The site on SepF, a cell division protein from Methanobrevibacter, poses a problem of mixed chemistry. Its largely helical surface sets acidic side chains beside lysines, with hydrophobic groups scattered among them. A binder has to cover the greasy patches while accommodating both kinds of charge.

Target sequence: MSFIDTLKRSLGFDEETREPVTSEYADDILENDFYIAPEQPFYEIILIRPRTVDDMDYVFDQIVEENNPVIVDLAFLENEGPDPFQMAGEKIKILRKEYKAEAISLCKGPDKNMIILTPPRIKIIKKE

Starting antibody Fv: VH: QVQLKQSDAELVKPGASVKISCKASGYKFRRTNNHWVKQKPEQGLDWIGYIFPGKGDIKYNEKFKDKVTLTADKSSSTASMHLNSLTSEDSAVYFCKRLYRDFEYWGQGTTLTVSS VL: DILMTQSHKFMSTSVGDRVSITCKASQDIDNGAAWYQQKPGRSPKVLIYSANFRETGVPDRFTGSGSGTDFTLTISNVQSEDLTDYFCQQDDDDDETFGVGTKLELK

A model of the two together, with the target as the first chain:
């Protein structure tokens, strides 16, 4: 499912995954720009248009577990009604307040409401 | 499974200092705020502040800014709260808490008794 | 700097009744209110967040309502295990301010 889960399996974490120490060190490596491998790594920027509030769990996993930025198009949830849209908004607020994610609106139009969310290690720079 | 385990109860004299710890397991320690809350007997809950272990960001309730120092040790997945210059007003149960995914998790509480 | 005021420190009720616990914020906090339950000797447990969203696993007899400055926790069909302490909390600004609590007692 996630890139990290696939990698952990490749390193010999079978069904009885001994996760604690190795997982924390893996997170450490992923969170520190200064140790990025000698080869130019490929970063993933995820684009998703959630169709249900539960699709926001994938957004959470990308920001918190995978350390990937996510562009979220809220237009579908917004058209579903005020409750799904408000619930998605609350999940984004939690990501910002408790997980120190950054969020910036990219565009808003009739069929689009796009926001970029970034994990704490990726800063959004405004250039004027 | 997410667990927050706090250090044992402390009995200390006025004027001393104490360190209360909160060890996390089952979650990414660096990726979310660790909050601290004070509860005196028969009184409400006082939010003390948080530390974000990944970036080291700290926010204090102004009420506690001169009393409390928050730290985090990434290698042991432990957040700690240092209380200085203890008085009887500091006697309380102290909780750590965090929000992970859709759930709010609390430590079991650490009772601090400041007695002469 | 936001004060959360629970007007009743104690409230009496009977099993099977409906009871409402109120909380007033000193300024407009939009929907930034939560409700906690705390049983003796236990850690607080969140019941309601963002004014009216029930936390996973919380029975549907617990309902949050309100916005702005006035917030209500309603318990329908009160059970004996519900006779404990309830706190409101604001989480709209950087600080997390709690009310002093309301103890729900058997009448």
């Amino acid at each position: 499912m996630s890139f990290i889960d696939t990698l952990k399996r490749s390193l010999g974490f079978d069904e009885e995954t001994r996760e604690p120490v190795t997982s924390e060190y893996a997170d450490d490596i992923l969170e520190n720009d200064f140790y990025i491998a000698p080869e130019q790594p490929f970063y993933e920027i995820i684009l998703i248009r959630p169709r249900t509030v539960d699709d926001m769990d994938y957004v959470f996993d990308q920001i918190v577990e995978e350390n990937n930025p996510v562009i979220v198009d809220l237009a579908f949830l917004e058209n579903e009604g005020p409750d799904p849209f408000q619930m998605a908004g609350e999940k984004i607020k939690i990501l910002r307040k408790e997980y120190k994610a950054e969020a910036i609106s990219l565009c808003k139009g009739p069929d689009k409401n796009m926001i970029i969310l970034t994990p704490p290690r990726i800063k959004i720079i405004k250039k004027e | 499974q997410v667990q927050l385990k706090q250090s044992d109860a402390e009995l200390v004299k006025p004027g001393a200092s104490v360190k209360i710890s909160c060890k996390a397991s089952g979650y990414k320690f660096r990726r979310t705020n660790n909050h601290w809350v004070k509860q005196k007997p028969e009184q409400g809950l006082d939010w003390i502040g948080y530390i974000f272990p990944g970036k080291g960001d700290i926010k204090y309730n102004e009420k506690f800014k001169d009393k409390v120092t928050l730290t985090a040790d990434k290698s042991s997945s432990t957040a700690s709260m240092h209380l200085n210059s203890l008085t009887s007003e500091d006697s309380a149960v102290y909780f750590c808490k965090r929000l992970y995914r859709d759930f709010e998790y609390w430590g079991q509480g650490t009772t601090l008794t400041v007695s002469s | 700097d936001i004060l959360m005021t629970q007007s009743h420190k104690f409230m009496s009720t009977s099993v099977g009744d409906r009871v409402s616990i109120t909380c007033k914020a000193s300024q407009d906090i939009d929907n930034g209110a939560a409700w906690y339950q705390q049983k003796p000797g236990r850690s607080p447990k969140v019941l309601i967040y963002s004014a009216n969203f029930r936390e996973t696993g919380v029975p549907d007899r617990f309902t949050g309502s309100g916005s702005g400055t006035d917030f209500t926790l309603t318990i329908s069909n009160v059970q004996s295990e519900d006779l404990t302490d309830y706190f409101c909390q604001q989480d709209d600004d950087d600080d997390e301010t709690f009310g002093v609590g309301t103890k729900l007692e058997l009448k």

All structures and effects on binding here are a computer model's estimates, and none has been measured. Residues marked HC or LC belong to the antibody's heavy or light chain, and unmarked ones belong to the target. Numbering runs sequentially along each chain. Each round is compared with the working design, the best one so far.

Round 1. What is the likely effect of HC R101P with LC S50V?

Result: Likely a large loss in binding, so neither is kept. In CDR-H3, HC R101 lies against F60, forms a salt bridge with D61 and hydrogen-bonds to Y99 through its backbone. In CDR-L2, LC S50 hydrogen-bonds to E90. The variant cannot be placed reliably on the target. Proline removes a charge and a backbone NH, and valine removes a hydroxyl, so either could contribute.

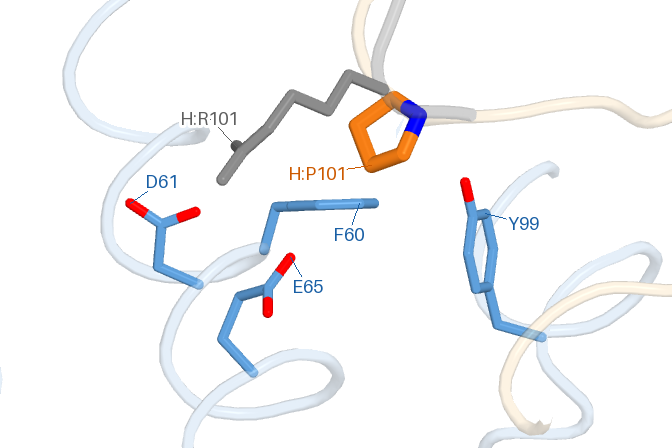
HC R101P overlaid on the earlier pose near F60, D61, E65 and Y99, with the old side chain gray, the new one orange and target residues blue. In every panel, a dashed line is a polar contact in that particular model; the text goes by what most predictions agree on, which may be fewer bonds.

Round 2. Does a variant with HC R31L, HC Y50H, LC S50V and LC F53Y bind more tightly or more loosely?

Result: More loosely, by prediction, and it is set aside. In CDR-H1, HC L31 still touches V64 but lacks arginine's salt bridge to D27 and hydrogen bond to the V64 backbone. HC H50, in CDR-H2, scarcely reaches K100, and LC V50 cannot hydrogen-bond to E90. LC Y53 gains a bond to D83, but the pose shifts and the lost polar contacts probably outweigh it.

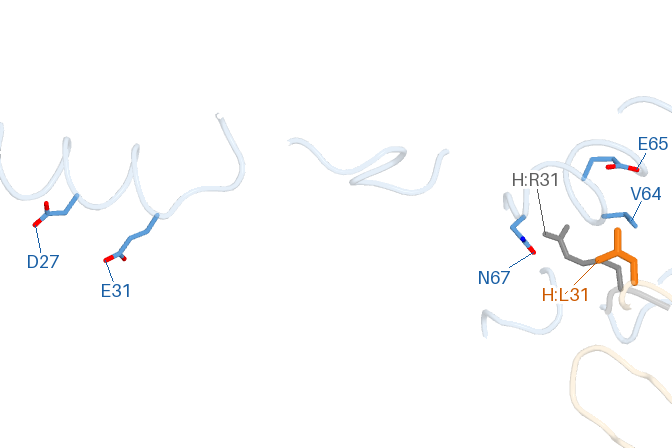
HC R31L near D27, V64 and E65.

Round 3. In what direction, if any, would HC R101Y move binding?

Result: Upward in the model, and it joins the working design. Tyrosine trades the D61 salt bridge for a hydrogen bond, keeps the backbone bond to Y99, and rests against F60, D61 and E65. A ring tipped with a hydroxyl seems to suit this aromatic and acidic patch. Elsewhere, HC D57 pairs with K100, while CDR-H1 loses salt bridges to E65 and D28.

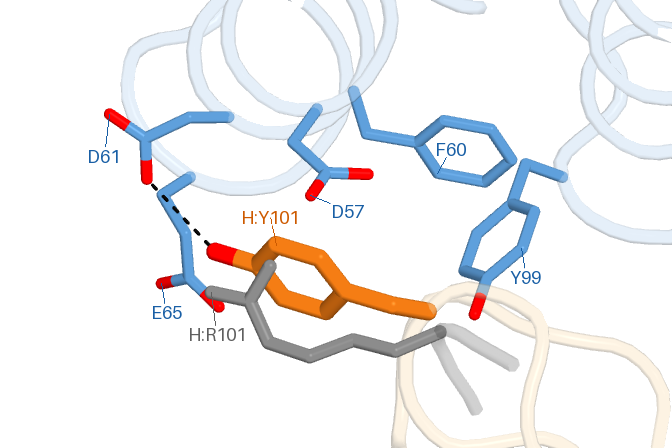
HC R101Y among D57, F60, D61, E65 and Y99.

Round 4. Is there any binding penalty from LC F53Y?

Result: None is predicted, and no bonus either, so phenylalanine stays. Both rings sit on Q86 and M87 from CDR-L2. The added hydroxyl finds no partner this time, which may explain why it changes so little.

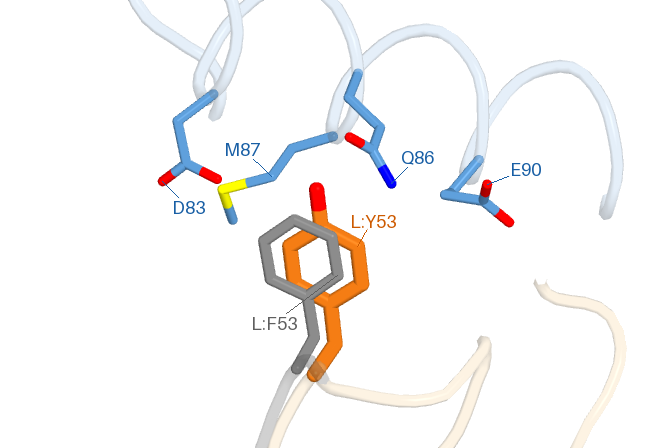
LC F53Y beside D83, Q86, M87 and E90.

Round 5. What is the likely effect of HC T32S, LC F53L and LC E96R?

Result: Likely a loss in binding, and the set is dropped. In CDR-L3, LC R96 turns repulsion from E98 into a salt bridge, but now lies near the positive K97. HC S32 loses threonine's hydrogen bond to the E98 backbone, and LC L53 touches M87 and E90 instead of Q86 and M87. Where unlike charges are neighbors, reversing a charge may only exchange one conflict for another, though the cause is not isolated here.

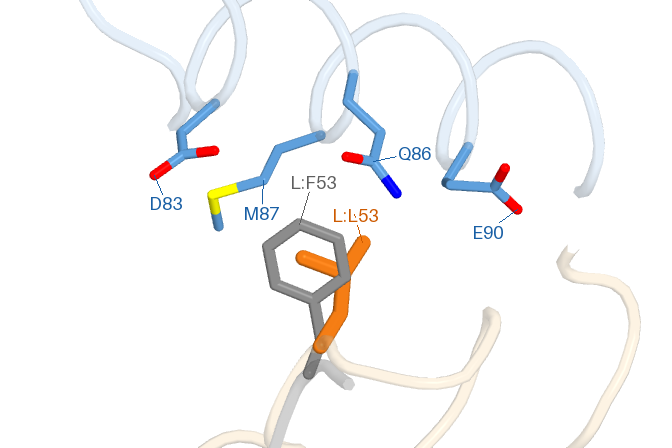
LC F53L beside Q86, M87 and E90.

Round 6. Does the HC D102K variant bind more tightly or more loosely?

Result: Much more loosely, according to the model, so aspartate stays. HC D102, in CDR-H3, touches F60 and forms a salt bridge with K91. Lysine makes only glancing contact with D57 and K91, and the pose shifts. A long, positive side chain facing K91 is a plausible cause.

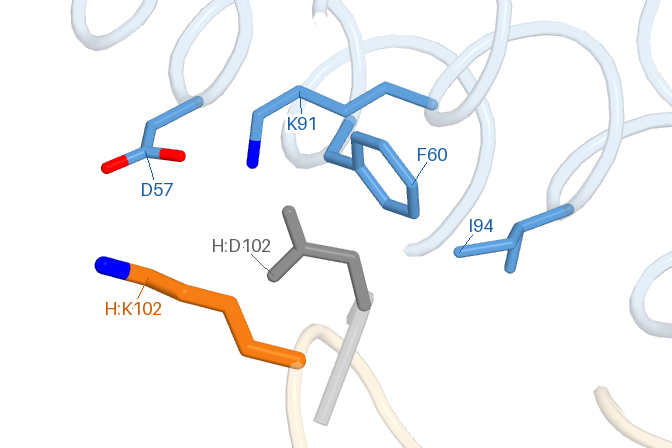
HC D102K near D57, F60, K91 and I94.

Round 7. Which way, if any, would HC N33K, HC Y50W and LC G32A move binding?

Result: Downward, as computed, and none is retained. HC K33, in CDR-H1, preserves asparagine's bonds to the K97 and E98 backbone, and LC position 32 only grazes K93 before and after. The clearest change is that HC W50 loses tyrosine's hydrogen bond and close fit to K100. That makes it a suspect, although HC H35 also stops packing against E98.

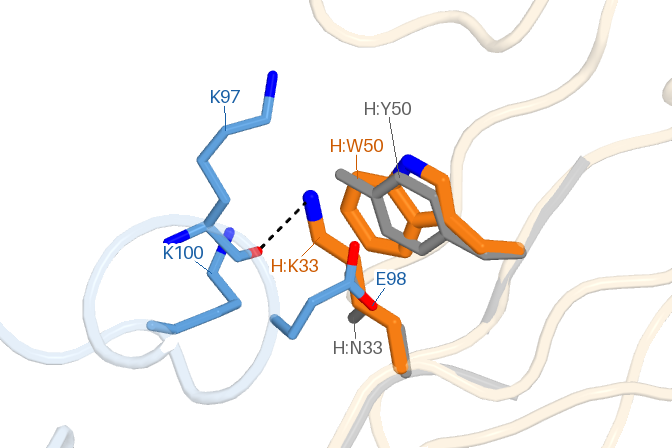
HC N33K and HC Y50W near K97, E98 and K100, with the old binder overlaid on the new pose.

Round 8. Is there any binding penalty from HC R31V, HC Y50A and HC D57N?

Result: Yes, a penalty is predicted, and the working design stands. HC V31 reaches V64 and E65, whereas the arginine by now makes little contact. However, HC A50 lets go of K100, and neutral HC N57 touches that lysine without a salt bridge. The pose shifts, and CDR-H1 loses bonds to the K97 and E98 backbone. Taking two polar partners from K100 may be the cost.

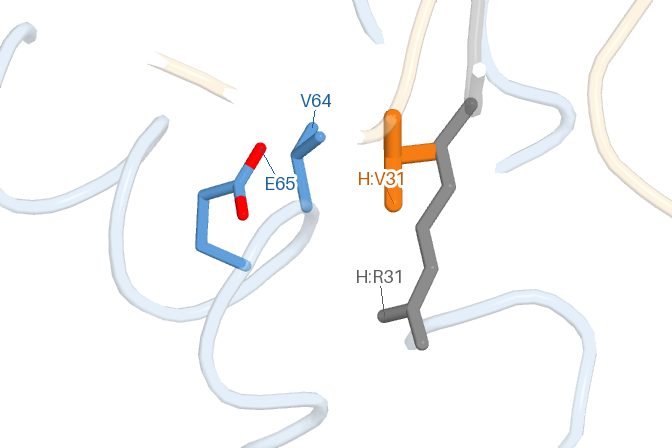
HC R31V near V64 and E65, with the old binder overlaid on the new pose.

Round 9. What is the likely effect of LC N31L with LC F53L?

Result: Likely a gain in binding, and both are carried forward. In CDR-L1, LC L31 gives up asparagine's hydrogen bond to E90 and only brushes Q86. LC L53 covers Q86 and M87 as phenylalanine does. The mutated residues' own contacts do not explain the gain. It may come from their neighbors settling in, as LC Y49 meets E90 and the LC S50 backbone bonds to Q86.

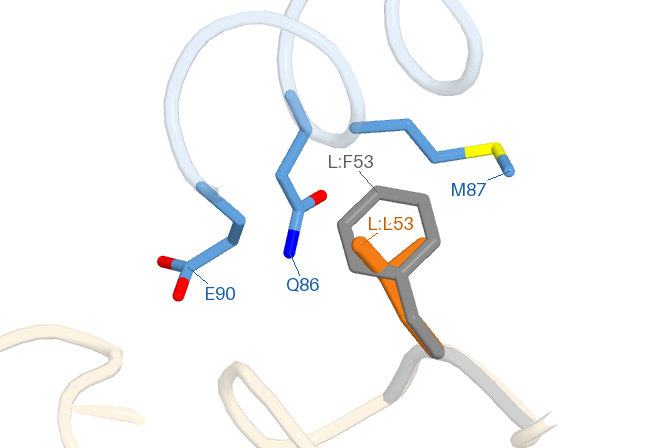
LC F53L near Q86, M87 and E90, with the old binder overlaid on the new pose.

Round 10. Does the HC F52Y variant bind more tightly or more loosely?

Result: Far more loosely in the prediction, so phenylalanine remains. HC F52, in CDR-H2, lies against Y99 and K100, but with tyrosine the model finds no dependable arrangement. There may be no room or partner for the hydroxyl. The same substitution makes little difference at LC position 53, so its cost appears to depend on the surroundings.

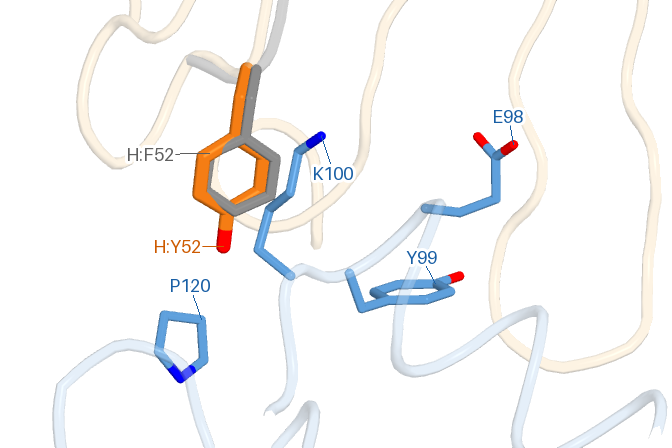
HC F52Y overlaid on the earlier pose near E98, Y99, K100 and P120.

Round 11. In what direction, if any, would HC K28N, HC R31K, HC L99Y and LC G32N move binding?

Result: Upward, by prediction, and all four enter the working design. HC K31 touches V64 and hydrogen-bonds to its backbone, where arginine is only loosely engaged. HC Y99, in CDR-H3, keeps leucine's contacts with I94 and E98 and also reaches the target's Y99. LC N32 hydrogen-bonds to K93, which glycine hardly meets. Together these seem to outweigh the lost HC K28 salt bridge to E65 and the lost LC S50 bond to E90.

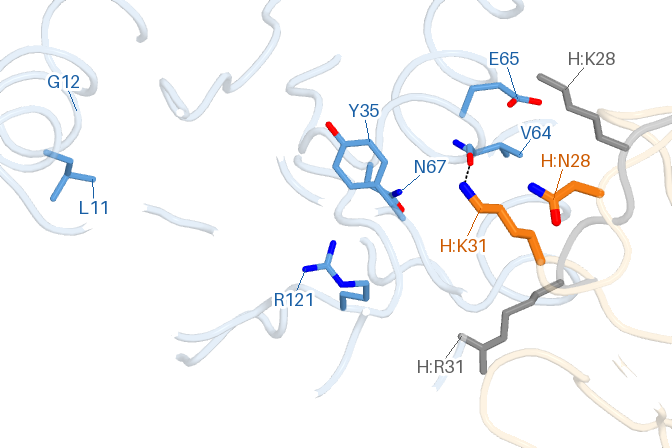
HC R31K and HC K28N near V64, E65 and N67.

Round 12. Is there any binding penalty from HC Y101L, LC L31S and LC N32E?

Result: Yes, the model expects a penalty, and the set is discarded. HC L101 keeps the backbone bond to Y99 but loses tyrosine's contact with F60 and hydrogen bonds to D61 and E65. LC S31 no longer touches Q86. LC E32 gains a salt bridge to K93 while approaching the negative E90, so its benefit may be partly offset.

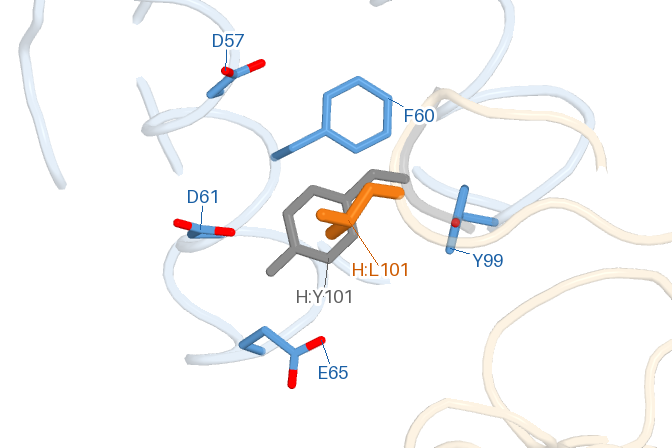
HC Y101L among D57, F60, D61, E65 and Y99.

Round 13. What is the likely effect of HC N33V with HC Y99H?

Result: Likely no real change, so the working design stays. HC V33 loses asparagine's side-chain hydrogen bonds to K97 and E98, but keeps the backbone pairing with E98 and adds contact with K100. HC H99 holds I94 and E98, though not the target's Y99. That pairing and packing may be enough to sustain this region.

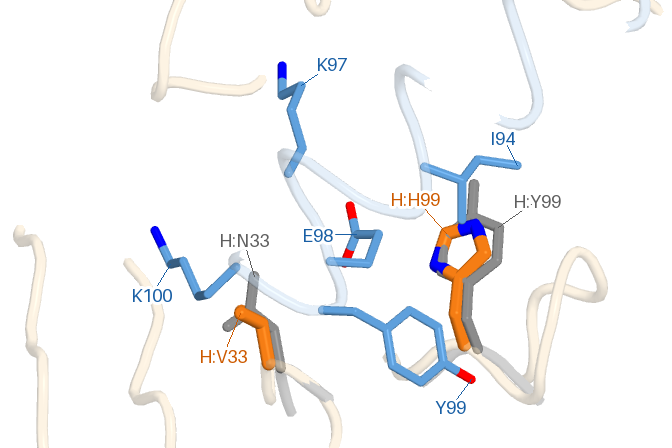
HC N33V and HC Y99H near I94, K97, E98, Y99 and K100.

Round 14. Does a variant with HC T32A, HC D102S and LC A33F bind more tightly or more loosely?

Result: More tightly, as modelled, and all three are kept. HC S102 still touches F60, replaces the K91 salt bridge with a hydrogen bond, and removes a negative charge near the target's D57. HC Y101 now reaches D57 too. HC A32 stays against Y99 but loses its bond to the E98 backbone, while LC position 33 makes no stable target contact either way. Relief of repulsion is a reasonable explanation, though the credit cannot be assigned.

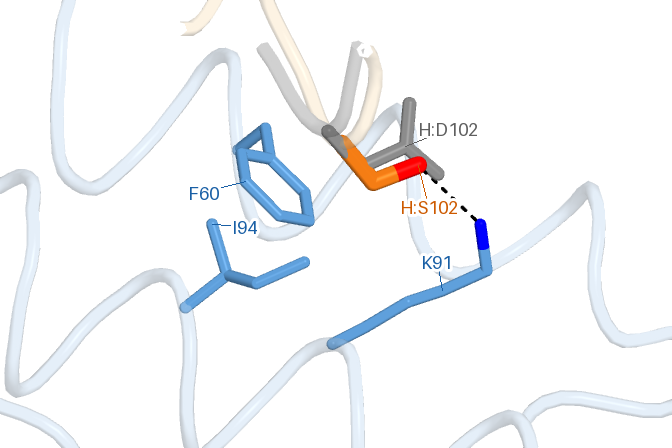
HC D102S beside F60, K91 and I94.

This last variant is the best overall, with a confidently modelled interface and predicted binding far above the start. It carries HC K28N, R31K, T32A, L99Y, R101Y and D102S, together with LC N31L, G32N, A33F and F53L.

Final design: VH: QVQLKQSDAELVKPGASVKISCKASGYNFRKANNHWVKQKPEQGLDWIGYIFPGKGDIKYNEKFKDKVTLTADKSSSTASMHLNSLTSEDSAVYFCKRYYYSFEYWGQGTTLTVSS VL: DILMTQSHKFMSTSVGDRVSITCKASQDIDLNFAWYQQKPGRSPKVLIYSANLRETGVPDRFTGSGSGTDFTLTISNVQSEDLTDYFCQQDDDDDETFGVGTKLELK

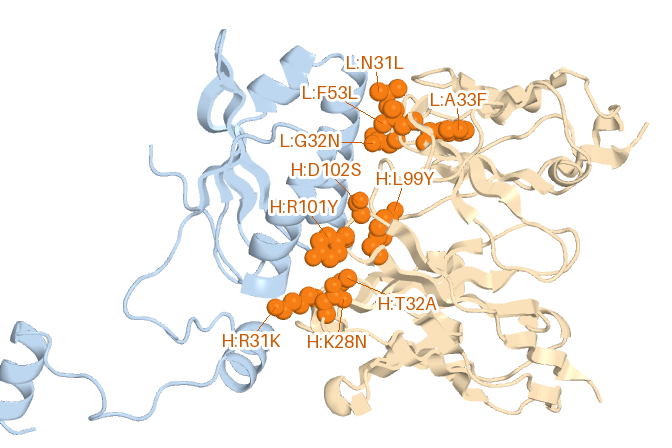
The whole final complex, with the target pale blue, the binder pale orange and side chains that differ from the start as orange spheres.

For this target, the predictions favor aromatic packing edged with neutral hydrogen bonds. Single mutations give the firmest guidance: tyrosine at HC 101 against F60 and D61, phenylalanine rather than tyrosine at HC 52 against Y99 and K100, and no lysine at HC 102 facing K91.

Grouped mutations suggest the rest. They favor serine at HC 102, a ring at HC 99 over I94 and E98, lysine at HC 31 by V64, and asparagine at LC 32 by K93. HC 33 pairs with the E98 backbone as either asparagine or valine, and LC 53 accepts leucine or a ring over Q86 and M87. Tyrosine is best kept at HC 50 beside K100, since every variant replacing it fares worse. The predictions also caution against proline or leucine at HC 101, and against adding a charge whose intended partner has an oppositely charged neighbor, as with K97 and E98 or E90 and K93.